Side-chain replacements in a nanobody against a DUF4177 protein

The nanobody covers two neighbouring surfaces of a DUF4177 domain-containing protein from Chloroflexota. One is a largely hydrophobic patch where a helix meets a proline-containing loop and a turn between strands, and CDR3 lies against it. The other is a pair of strands with an adjoining acidic loop, covered by CDR1, CDR2 and part of the framework.

Target sequence: MTHWRYRITTHTVADIRKQVPGSEQVEDVPPTIFCDDQGACYFDAAPNRLTDAIVSLLDQVGEEGWELVQIAFRPHEMVAFWKQPV

Starting nanobody: QVQLVESGGGLVQAGGSLRLSCAASESLSSFNALGWFRQAPGPEREFVATIIKRNGNTYYRNSVKGRFTISRDNAKNTVYLQMNNMKPEDTAVYYCAAISYDRDRPFSPYYYWGQGTQVTVSS

A model of the two together, with the target as the first chain:
């Protein structure tokens, strides 16, 4: 029977931007996503230094054997929820 | 106070063309994305088209691809929607929309909406 251990990590905008040199530039923002009431979503997939910085942070925790479950955003921080088998 | 004002709506025959304009009260460069939504009787607003500031990329609802084109004129602070080969199902109130982000609060965007302009396509 598989049991799970859970972990929560919190990352400020400042911490995220430090992951990639120059990601502190003002112009990089989260990918723009427009969704309509029927659930069709349109997504800007172009390269984005902020998302690269987020991936770098996630990879650091993932290298410790944690699987990402969910991310929640507050205005100026990202909260990530992780699980690991015990 | 950001204001978006749509114009150019009206009656058009099926197969015809119409161009919508959206005048912004601020420079278009202050928004991260600009777009058009529409609302027919009954359902909530549906996405039509968007143009992204940082790279100029455009995205369209599948049902309007190849018929509608979003564009902007930064000197006039105006966003356009060129609608060609119009169909009765395009009948709706069309809304201009904009999104902006605060660098220090990038995960809580601000949304802005115009008042809407009626477009009616007769058969």
């Amino acid at each position: 029977m598989t049991h799970w251990r859970y972990r929560i990590t919190t990352h400020t905008v400042a911490d995220i931007r430090k992951q990639v040199p120059g990601s502190e530039q003002v112009e990089d923002v989260p990918p723009t996503i427009f969704c309509d009431d029927q659930g069709a979503c349109y997504f800007d997939a172009a390269p984005n230094r902020l998302t690269d910085a987020i991936v770098s942070l996630l990879d650091q925790v993932g290298e410790e054997g944690w699987e990402l479950v969910q991310i929640a955003f507050r205005p100026h921080e990202m909260v990530a929820f992780w699980k690991q088998p015990v | 106070q950001v204001q978006l004002v749509e114009s150019g709506g009206g009656l058009v025959q099926a197969g015809g063309s119409l161009r919508l304009s959206c005048a912004a009260s601020e420079s278009l460069s202050s928004f991260n994305a600009l777009g058009w939504f529409r609302q027919a009787p009954g359902p909530e607003r549906e996405f039509v088209a968007t143009i992204i500031k940082r790279n100029g990329n455009t995205y369209y609802r599948n049902s309007v691809k190849g018929r509608f084109t979003i564009s902007r004129d930064n000197a006039k602070n105006t966003v356009y929607l060129q609608m060609n080969n119009m169909k009765p199902e395009d009948t709706a109130v069309y809304y201009c929309a904009a999104i902006s982000y605060d660098r220090d609060r990038p995960f809580s965007p601000y949304y802005y909406w115009g008042q809407g302009t009626q477009v009616t396509v007769s058969s």

All structures and effects described here are predicted, and none comes from a binding measurement. Residues are numbered sequentially along each chain, without an antibody numbering scheme. Each round makes replacements in the template, meaning the best nanobody so far.

1. F107I changes a CDR3 ring that lies among target V13, I16, P30, F73, P75 and E77. Predicted affinity falls sharply, and F107 stays. The variant cannot be placed on the target with confidence, but a smaller, branched side chain probably fails to span this broad patch.

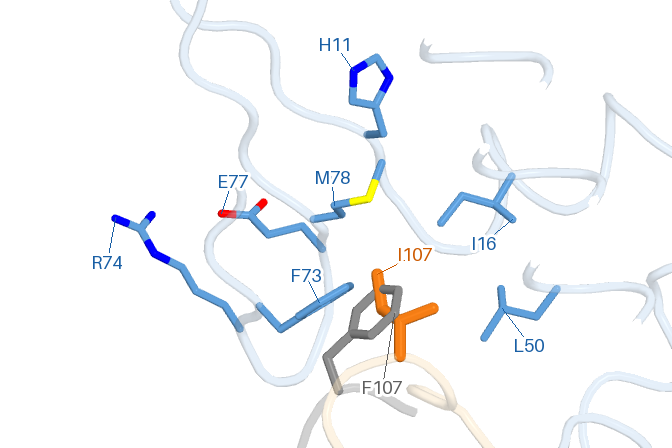
F107I is shown with the old side chain in gray, the new one in orange and target residues, including I16, F73 and E77, in blue. In every panel, a dashed line is a polar contact in that particular model; some don't hold up in repeat predictions, and the text doesn't count them.

2. R54I replaces a CDR2 arginine that hydrogen-bonds to the backbone of target P47. The variant is a poorer predicted binder and is set aside. No reliable complex emerges. Isoleucine cannot make that side-chain bond, and losing a positive charge beside an acidic loop may add to the cost.

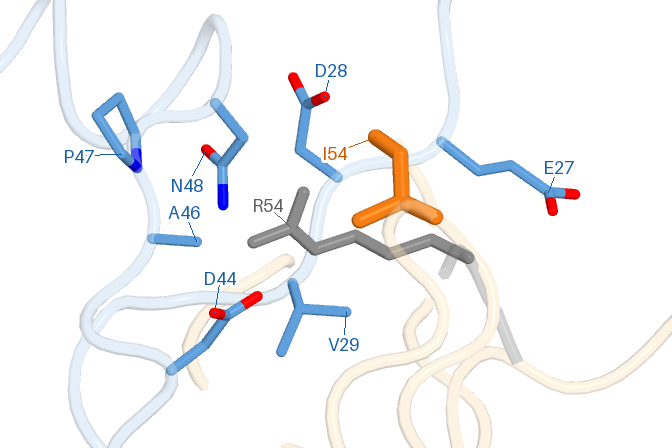
R54I is shown near target D28, D44 and P47.

3. N32F/I52L alters a CDR1 asparagine that grazes target V29 and a CDR2 isoleucine resting on target T32 and D44. The pair is inferior by the score, so the template stands. The binding geometry is uncertain, and the loss cannot be assigned to either replacement.

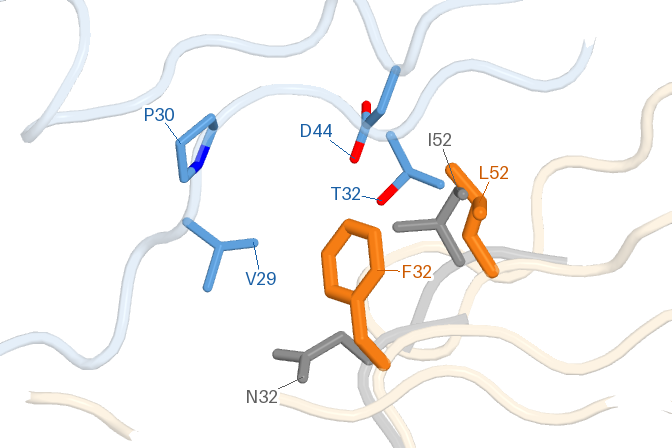
N32F/I52L is shown with target V29, P30, T32 and D44.

4. A33R lengthens a small CDR1 side chain that sits against target T32 and F34. It is predicted to be beneficial and enters the template. The arginine hydrogen-bonds to the backbone of target T32 and I33 and lies along I33. Binder F47, T50 and I52 also settle against I33, the latter two giving up their earlier contacts. The likely gain is that arginine reaches backbone groups at the start of a strand, which a methyl group cannot satisfy.

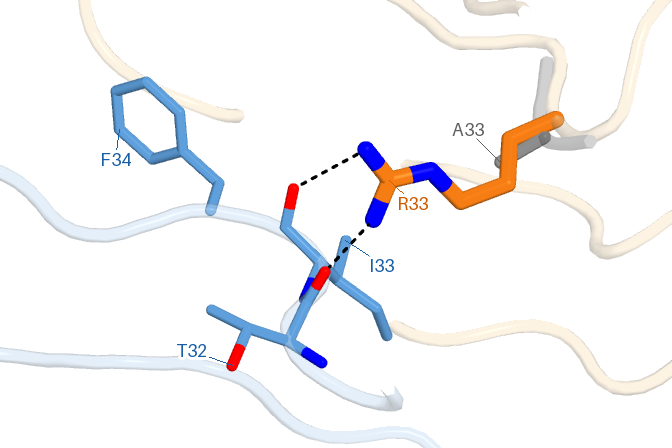
A33R is shown beside target T32, I33 and F34.

5. R33G removes that side chain, with its bonds to the backbone of target T32 and I33. Predicted affinity drops, and R33 is kept. Glycine only brushes target T32 and F34, and the neighbouring binder residues return to their earlier contacts, suggesting that the arginine organizes the packing around target I33.

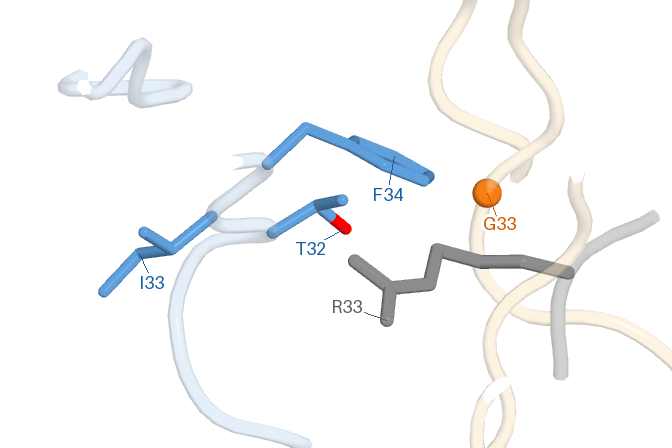
R33G is shown beside target T32, I33 and F34.

6. D104N neutralizes a CDR3 aspartate whose backbone hydrogen-bonds to target H76. The result is a far poorer predicted binder, and D104 remains. There is no dependable model of the complex, and a backbone contact does not explain such sensitivity to the side chain. The carboxylate may help hold CDR3 in shape.

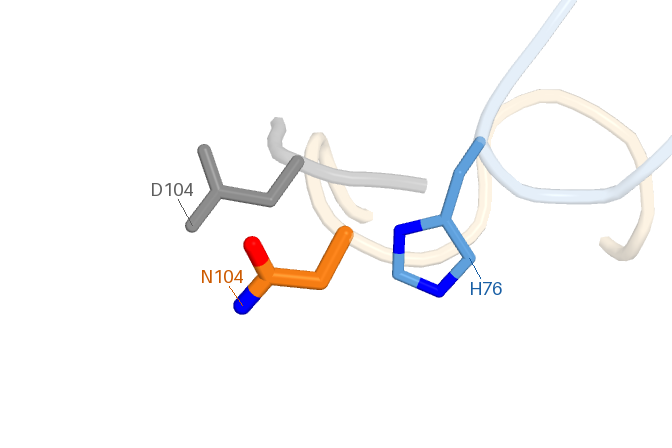
D104N is laid onto the template's pose, next to target H76.

7. P106F puts an aromatic ring in place of the CDR3 proline nestled against target V13 and P30. This is predicted to be strongly deleterious and is dropped. The variant finds no convincing placement. Proline probably both fits the limited space and restrains the loop next to binder F107.

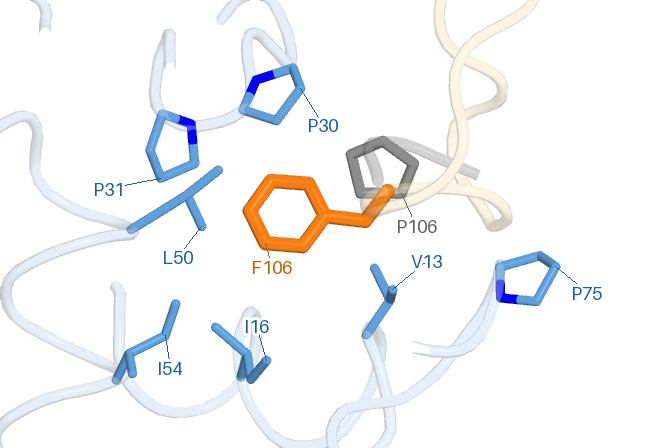
P106F is shown among target V13, I16, P30 and P75.

8. N32V changes, on its own, the asparagine that lightly touches target V29. By the score it is far inferior, leaving the template unchanged. Its position on the target is unresolved, and so slight a contact does not account for the loss. A branched valine might disturb the CDR1 backbone that presents binder R33.

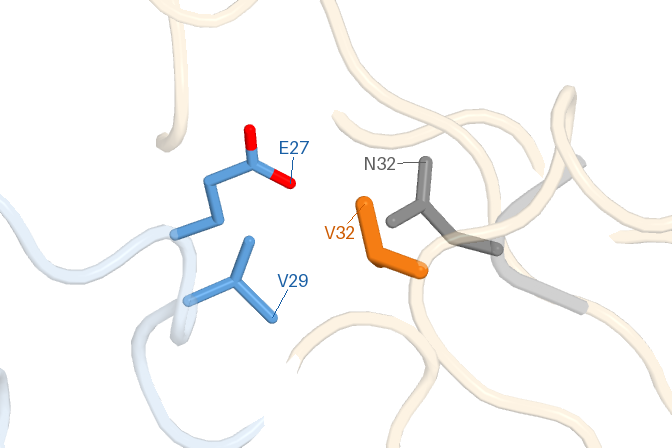
N32V is shown near target E27 and V29.

9. F107W enlarges the ring now surrounded by target V13, I16, P30, I54, F73, P75 and E77. Predicted affinity rises, and W107 is carried forward. The indole gives up target V13 and I54, keeps the rest and adds H76, while its backbone hydrogen-bonds to that of target P75. Binder R103 also comes to lie against target R17. A broader aromatic face plausibly covers the target's turn better.

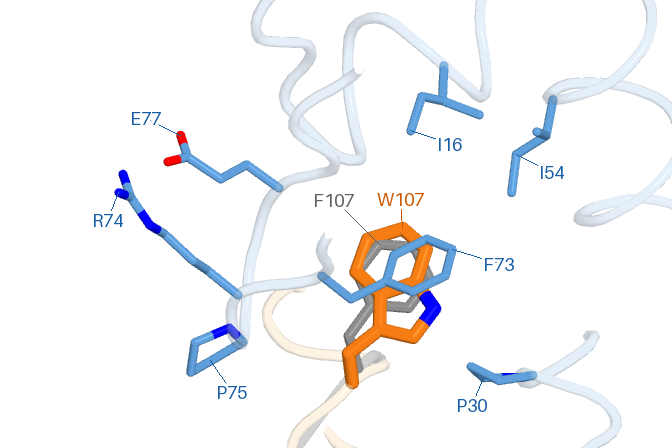
F107W is shown among target I16, P30, F73, P75 and E77.

10. R103P replaces a CDR3 arginine that hydrogen-bonds to the backbone of target E24 and lies against the like-charged target R17, to which its own backbone bonds. The replacement is predicted to be neutral, and the template keeps R103. Proline retains the backbone bond to R17, and binder N57 gains a hydrogen bond to target D44. Relief of charge repulsion may offset the lost side-chain contacts.

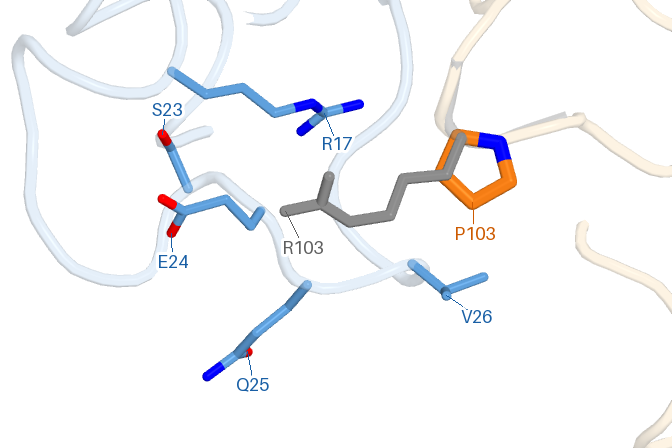
R103P is shown with target R17, E24 and V26.

11. W107F/Y110F shrinks the ring lying against target I16, P30 and the turn around P75, and removes the hydroxyl from a CDR3 tyrosine with no persistent target contact. The variant is inferior by the score and is not kept. F107 preserves the backbone bond to target P75 but trades H76 for I54, while binder Y59 loses target F43 and binder P106 loses target P30. The result agrees with the preference for tryptophan in round 9, although Y110F may contribute.

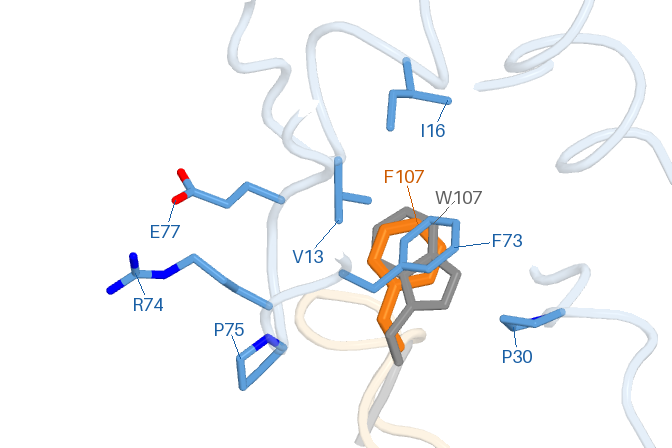
W107F is shown among target I16, P30, F73 and P75.

12. T50G/Y101F trims a CDR2 threonine touching target I33 and a CDR3 tyrosine lying on target V29 and P30. Predicted affinity is about level, so neither is adopted. F101 keeps the tyrosine's contacts, suggesting that the ring does the work. Binder positions 47 and 50 lose target I33, and binder Y59 loses target F43. Meanwhile binder R33 shifts its backbone partners toward target P30 and forms a salt bridge with target E27, which may compensate.

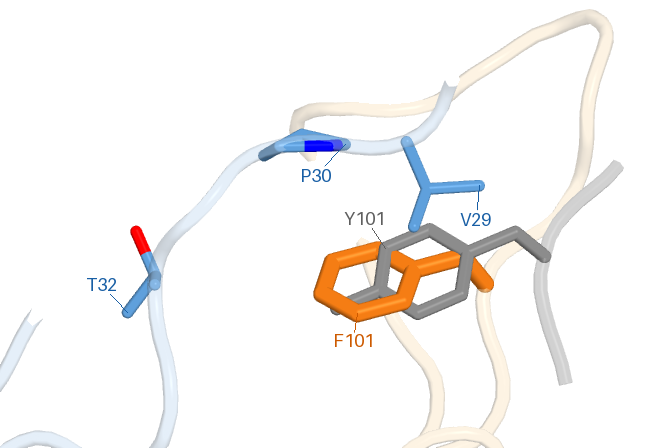
Y101F is shown with target V29, P30 and T32.

13. Y101P/P106L changes two CDR3 residues that meet target P30, the tyrosine also touching target V29 and the proline target V13. A much poorer predicted binder results, and it is discarded. No trustworthy complex is available, and the two effects cannot be separated. Adding one proline while removing another could well reshape the loop.

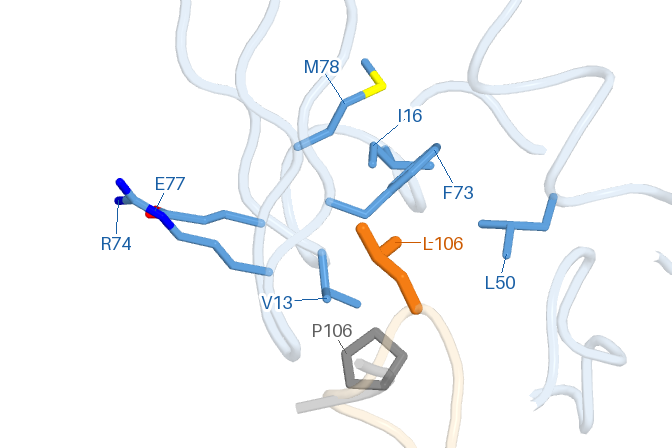
P106L is shown among target V13, I16, L50 and F73.

14. W107R puts a charged side chain where the indole contacts target I16, P30, F73, P75, H76 and E77. Predicted affinity falls steeply, and W107 stays. The binding mode is left undefined. Although target E77 offers an opposite charge, the patch is mostly nonpolar, and this result, taken with the isoleucine variant, points to a need for an aromatic ring.

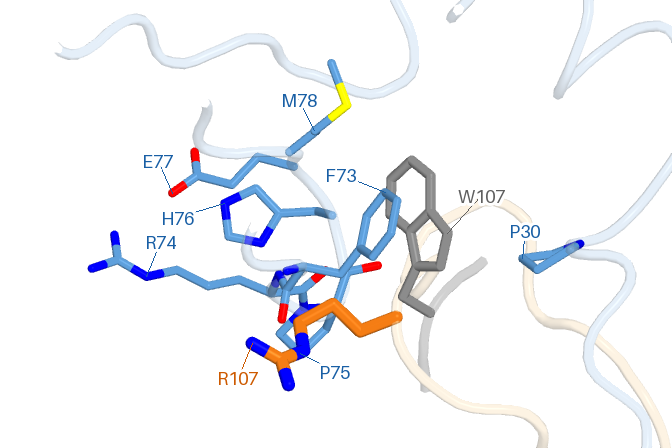
W107R is laid onto the template's pose, among target P30, F73, P75 and E77.

15. Y59V/Y101F alters two tyrosines. Y59 in CDR2 touches target I33, F43 and D44 and hydrogen-bonds to D44 and the backbone of A45, while Y101 lies on target V29 and P30. The pair is superior by the score and becomes the template. V59 sits against target I33 and Y42, and F101 keeps the existing ring contacts. Binder I52 regains target D44, and binder R33 now bonds to the backbone of target P30 and T32. Compact nonpolar packing on the strands may outweigh the lost hydrogen bonds, but neither replacement is tested alone.

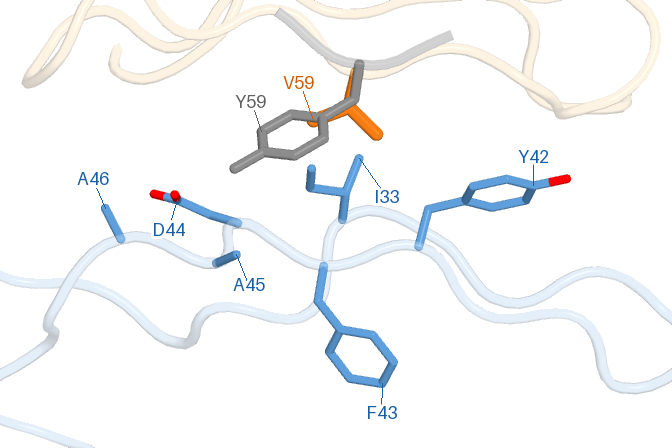
Y59V is shown with target I33, Y42, F43 and D44.

16. R33A restores the starting alanine in place of the arginine that lies on target I33 and bonds to the backbone of target P30 and T32. The reversal is predicted to be strongly deleterious, so R33 remains. Alanine only skims target F34. Binder F47 and T50 lose target I33, although binder E44 gains contact with target D37. As with glycine, removing the arginine seems to loosen the surrounding packing too.

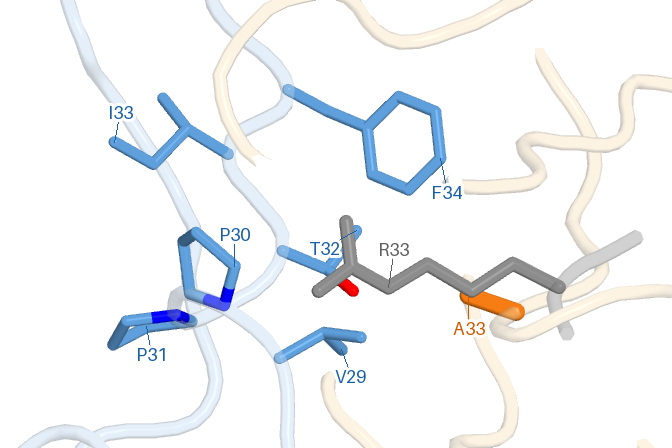
R33A is shown with target P30, T32, I33 and F34.

The best design is the template from round 15, which carries A33R/Y59V/Y101F/F107W. It is a far better predicted binder than the starting nanobody, and its interface is modelled with confidence.

Final nanobody: QVQLVESGGGLVQAGGSLRLSCAASESLSSFNRLGWFRQAPGPEREFVATIIKRNGNTVYRNSVKGRFTISRDNAKNTVYLQMNNMKPEDTAVYYCAAISFDRDRPWSPYYYWGQGTQVTVSS

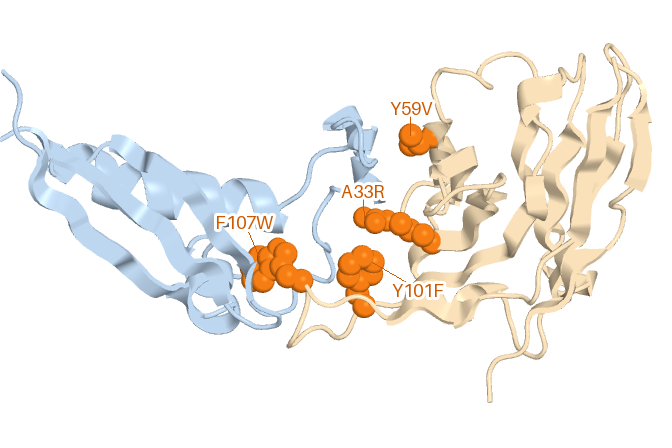
The final complex is shown with the target in pale blue, the binder in pale orange and the side chains that differ from the start as orange spheres.

For this target, the predictions favor a binder anchored on both surfaces. On the hydrophobic patch, binder position 107 needs a large aromatic side chain, tryptophan being the best tried, with proline beside it at 106. At binder position 101, a ring covers target V29 and P30, and its hydroxyl appears dispensable. On the strands, the predictions favor arginine at binder position 33 to reach the target backbone. Around it, binder F37, F47 and V59 provide nonpolar packing across target I33, F34 and Y42, and binder R54 forms salt bridges with target D28 and D44 in the final model.

Binder position 103 tolerates proline, and position 50 tolerates glycine, at least alongside F101. The predictions argue against an aliphatic or charged residue at 107, a small one at 33, a hydrophobic one at 54 and bulky substitutes for P106. They also favor keeping binder N32 and D104, which make little contact with the target but may hold the binding loops in shape.